Antibody variants against a DUF1858 domain-containing protein

The target was a DUF1858 domain-containing protein: MSEKVTKDMTISEVLKKNPKTAEVFMKHGMQCLGCPSAAGETVEQAAMVHGADADKLLEELNKVFENEE

The starting Fv, numbered sequentially along each chain: VH: QVQLVQSGAEVKKPGASVKVSCKASGYGFLADAFHWVRQAPGQGLEWMGRILPKWDLPKYAPRLQDRVTMTRDTSTSTVYMELSSLRSEDTAVYYCARLHEDEYITEGVWGQGTTVTVSS VL: DVVMTQSPLSLPVTLGQPASISCKSSQSLLLNYGNNRLNWFQQRPGQSPRRLIYKASNRDSGVPDRFSGSGSGTDFTLKISRVEAEDVGVYYCMQNLANILTFGQGTRLEIK

All structures and outcomes here were computed rather than measured, so real binding may differ.

The first candidate changed light N to L at position 32, a large predicted loss. Light N32, in CDR-L1, had rested against target G51 and hydrogen-bonded to its backbone. Leucine may have suited this polar backbone poorly, though no reliable complex was modelled. The starting design remained the parent.

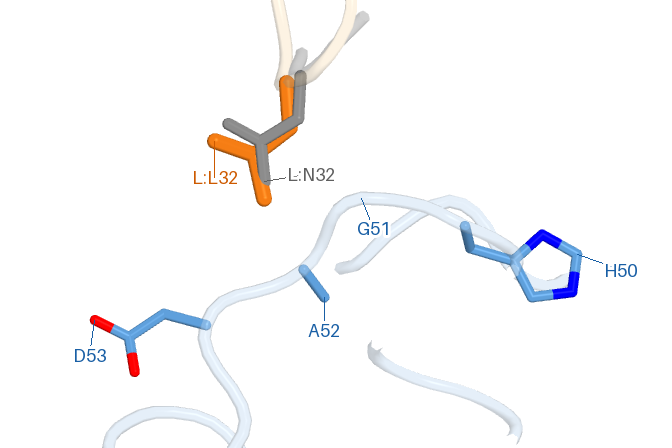
Light N (gray) to L (orange) at position 32, overlaid on the parent's pose, with target H50, G51, A52 and D53 in blue. Here and below, any dashes link polar atoms that lie close in one sampled model; a bond that most other predictions lack is treated as absent in the text.

Heavy A to D at position 31, together with heavy L to G at position 99, produced a large predicted loss. The original residues had used their backbones to hydrogen-bond with target G34 and Q31, respectively. Added charge or flexibility could have disturbed those bonds, but the pose was uncertain and neither replacement was tested alone.

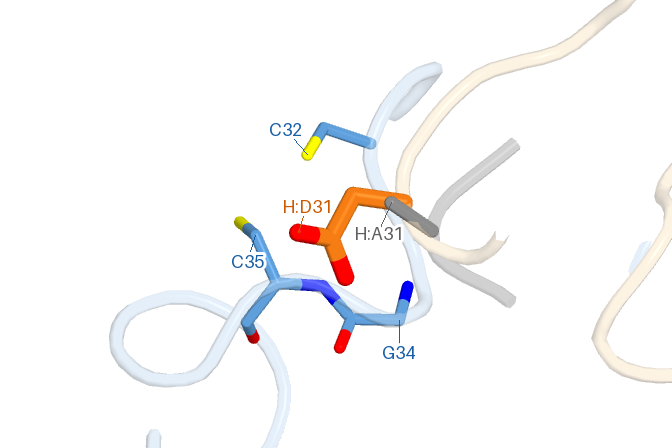
Heavy A to D at position 31, near target C32, G34 and C35.

Heavy E to D at position 101 gave a predicted gain and entered the parent. The backbone of heavy E101, in CDR-H3, had hydrogen-bonded to target Q31. The shorter aspartate kept the charge but made no consistent contact, and heavy D32 stopped packing against target Q31. These contacts did not explain the gain.

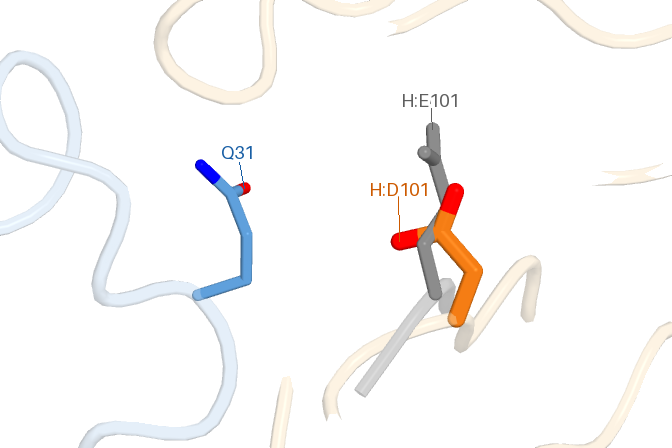
Heavy E to D at position 101, beside target Q31.

Changing light Y to N at position 33 brought a predicted gain and was carried forward. The tyrosine had lain along target V49, H50 and G51, hydrogen-bonding to the backbone of target M48. Asparagine bonded to the target V49 backbone instead and still touched G51. Light N32 lost a hydrogen bond to target G51, but heavy D32 gained one to the target C32 backbone, while heavy H100 and the heavy D102 backbone engaged target Q31. The smaller side chain may have let the heavy loops settle better.

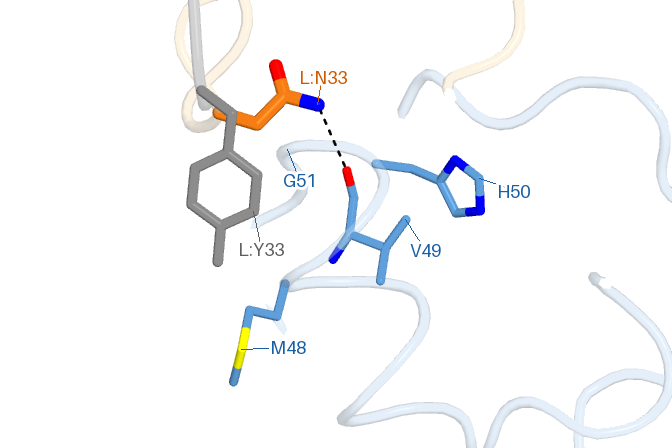
Light Y to N at position 33, with the earlier binder overlaid on the new pose beside target M48 through G51.

The next candidate combined heavy D to T at position 101 with heavy E to Q at position 103, for a large predicted loss. Threonine preserved the hydrogen bonds that heavy D101 by then made to target Q31. Heavy E103 had touched target V49 and hydrogen-bonded to H50, whereas glutamine only grazed V49, which heavy Y104 also released. This suggested a role for the acid beside target H50, although the replacements were not separated.

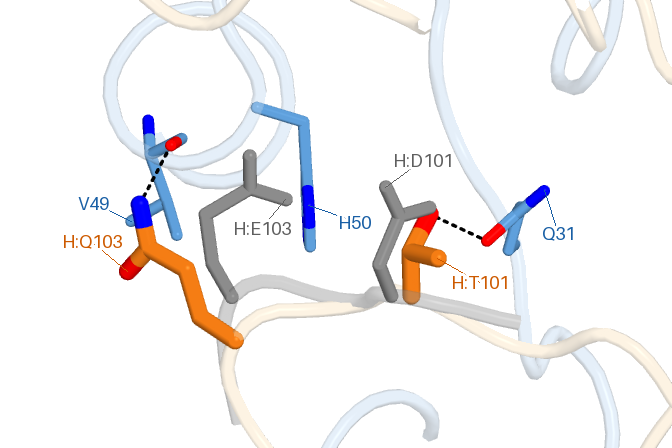
Heavy D to T at position 101 and E to Q at position 103, with target Q31, V49 and H50.

Pairing heavy A to G at position 31 with heavy R to M at position 50 led to a large predicted loss. Methionine met target M26, as arginine had. Glycine, however, gave up alanine's backbone bond to target G34 and its packing against C35, while heavy D32 and W55 lost contacts with target C32 and L33, respectively. A looser CDR-H1 was a plausible but unproven cause.

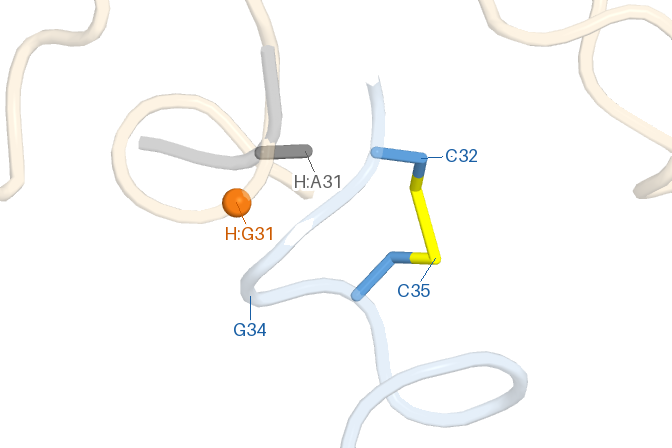
Heavy A to G at position 31, near target C32, G34 and C35.

With heavy D to Q at position 102, the predicted loss was large. Heavy D102 had sat against target C32, its backbone bonding to target Q31. The candidate could not be placed with confidence, perhaps because a longer, neutral side chain fitted this target loop poorly.

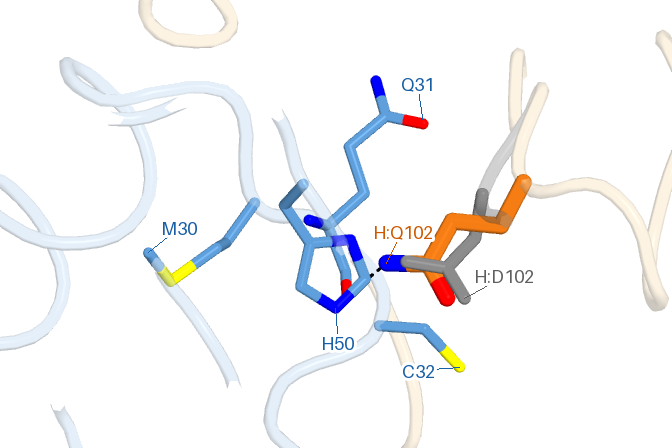
Heavy D to Q at position 102, with target M30, Q31, C32 and H50.

Heavy Y to S at position 104 caused a large predicted loss. The tyrosine had spanned target S37, E41, V49 and H50 and hydrogen-bonded to E41. Serine made no lasting contact, and neighbouring heavy E103 lost its bond to target H50. The ring probably both covered this surface and braced CDR-H3.

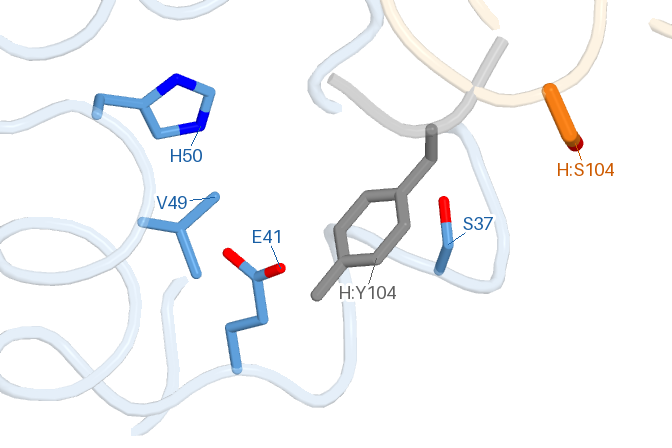
Heavy Y to S at position 104, facing target S37, E41, V49 and H50.

A candidate carrying heavy L to A at position 52 and heavy D to Y at position 101 showed a large predicted loss. Heavy L52 had made hydrophobic contact with target M26, and heavy D101 had bonded to target Q31. Without a dependable pose, lost packing could not be distinguished from crowding by the new ring.

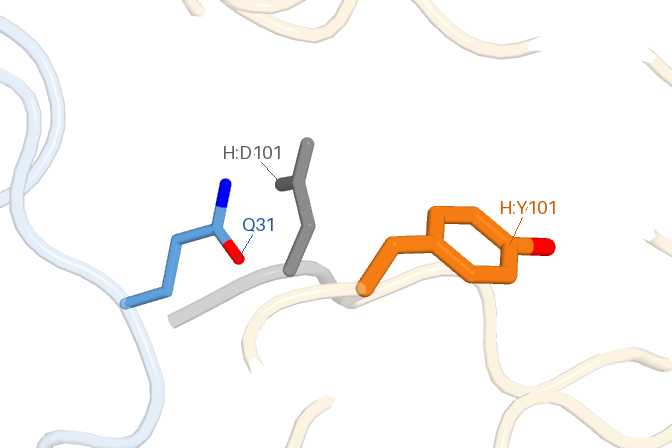
Heavy D to Y at position 101, overlaid on the parent's pose beside target Q31.

Heavy W to Q at position 55 and light N to Y at position 32 together yielded a large predicted loss. The CDR-H2 tryptophan had covered target L15, P19 and L33, while light N32 had lain backbone to backbone with target G51. No convincing pose emerged; stripping the hydrophobic patch or crowding the glycine could each have contributed.

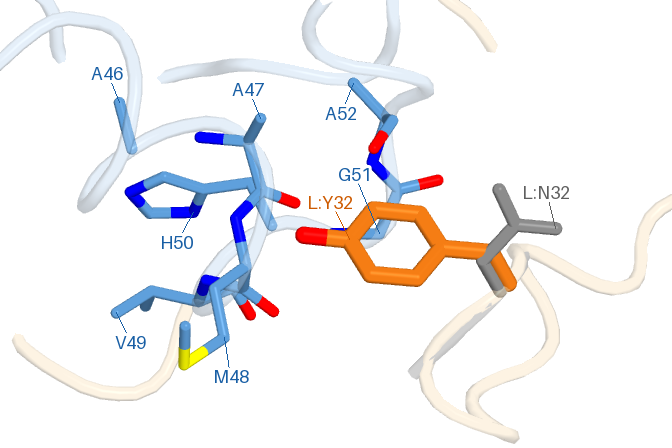
Light N to Y at position 32, overlaid on the parent's pose along target A46 through A52.

For light N to Y at position 99, a large loss was predicted. Light N99, in CDR-L3, had leaned on target M26, as had heavy R50 and L52. That shared site may have lacked room for a ring, though the new arrangement was unresolved.

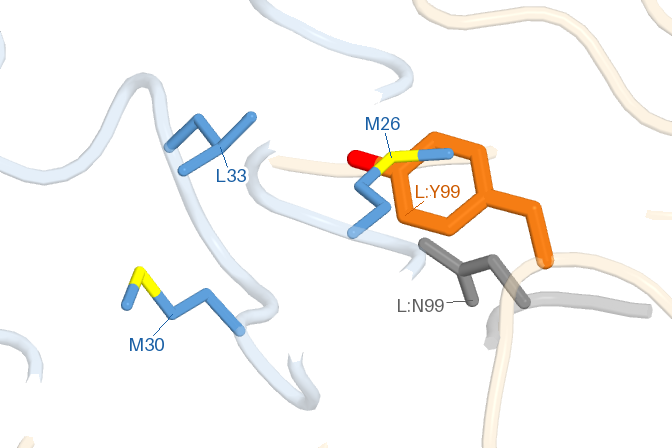
Light N to Y at position 99, overlaid on the parent's pose near target M26, M30 and L33.

Combining heavy Y to N at position 104 with light R to N at position 37 meant a large predicted loss. Light R37 had reached the target G29 backbone with a hydrogen bond and touched target Q31. The pose was unreliable, but the earlier serine candidate suggested that losing the broad contact of heavy Y104 could have sufficed.

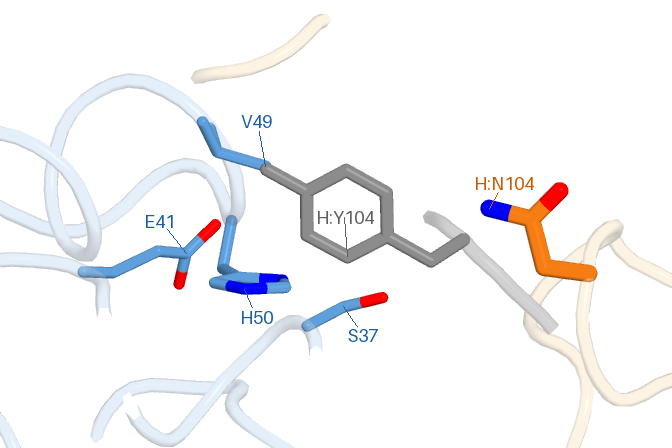
Heavy Y to N at position 104, overlaid on the parent's pose with target S37, E41, V49 and H50.

Heavy L to K at position 52 came out as a large predicted loss. Leucine had given target M26 a nonpolar neighbour, and burying a charge there was presumably costly. No trustworthy pose was available to confirm this.

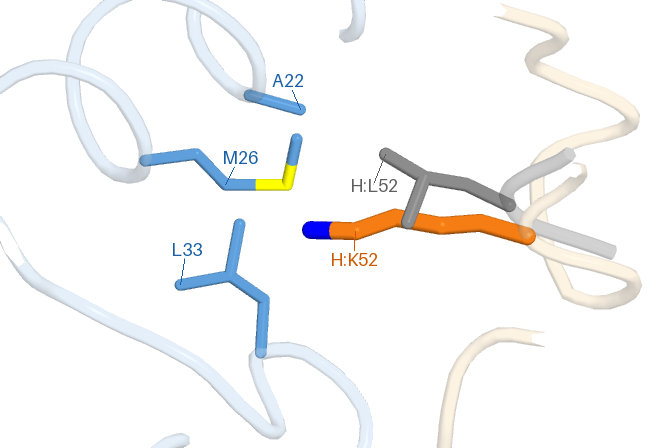
Heavy L to K at position 52, overlaid on the parent's pose near target A22, M26 and L33.

When heavy D to G at position 32 accompanied light N to Q at position 99, a large predicted loss followed. Glycine lost aspartate's bond to the target C32 backbone and only brushed that loop. Glutamine stayed on target M26 and added a bond to the target E23 backbone. Heavy D102 also gained hydrogen bonds, but heavy L57 and H100 came away from target P19 and Q31, respectively. The new bonds apparently did not compensate, and neither replacement could be singled out.

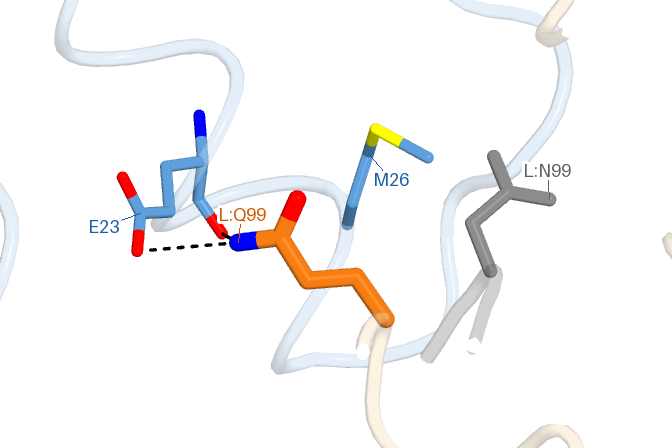
Light N to Q at position 99, beside target E23 and M26.

Heavy D to S at position 32 with heavy I to Y at position 105 delivered a predicted gain, and both were kept. Serine stayed against target C32 without aspartate's hydrogen bond. Tyrosine packed against target C35, which isoleucine had scarcely reached, and heavy H100 gained contact with target C32. Fuller coverage of these cysteines may have explained the pair's effect.

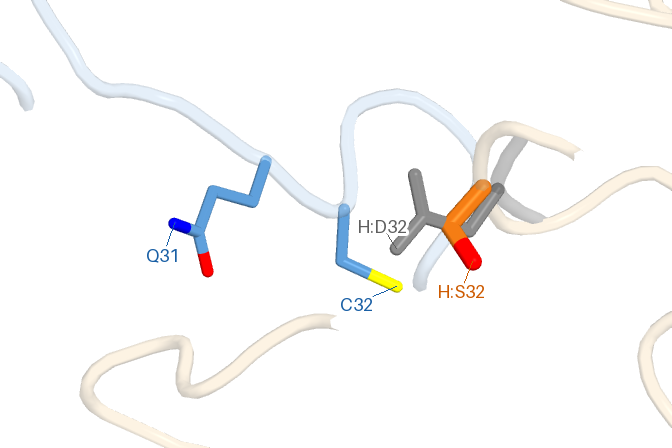
Heavy D to S at position 32, beside target Q31 and C32.

That candidate was the best overall, a large predicted gain over the start, with an interface modelled at moderate confidence. Its replacements left it with heavy S32, D101 and Y105 and light N33: VH: QVQLVQSGAEVKKPGASVKVSCKASGYGFLASAFHWVRQAPGQGLEWMGRILPKWDLPKYAPRLQDRVTMTRDTSTSTVYMELSSLRSEDTAVYYCARLHDDEYYTEGVWGQGTTVTVSS VL: DVVMTQSPLSLPVTLGQPASISCKSSQSLLLNNGNNRLNWFQQRPGQSPRRLIYKASNRDSGVPDRFSGSGSGTDFTLKISRVEAEDVGVYYCMQNLANILTFGQGTRLEIK

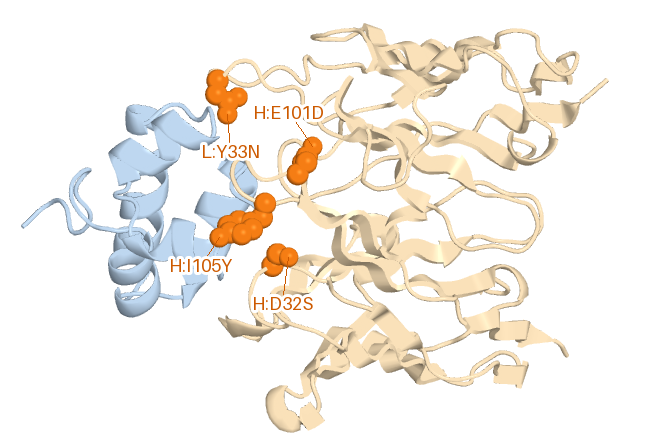
The final complex, with the target pale blue, the binder pale orange and side chains differing from the start as orange spheres.

Overall, the predictions favored surrounding the target loop from G29 to C35 with heavy A31, S32, H100, D101, D102 and Y105 and light R37. Short acids were preferred at heavy positions 101 and 102, while heavy S32 and Y105 were supported only as a pair. Hydrophobic heavy L52, W55 and L57 suited the patch formed by target L15, P19, M26 and L33. Around target V49 to G51, the preferred set was acidic heavy E103, aromatic heavy Y104 and compact, polar light N32 and N33.

The predictions disfavored shrinking heavy Y104, putting lysine at heavy position 52 or glutamine at 102, and placing leucine at light position 32 or tyrosine at light positions 33 and 99. Glycines in the heavy loops also accompanied predicted losses, though always alongside another replacement.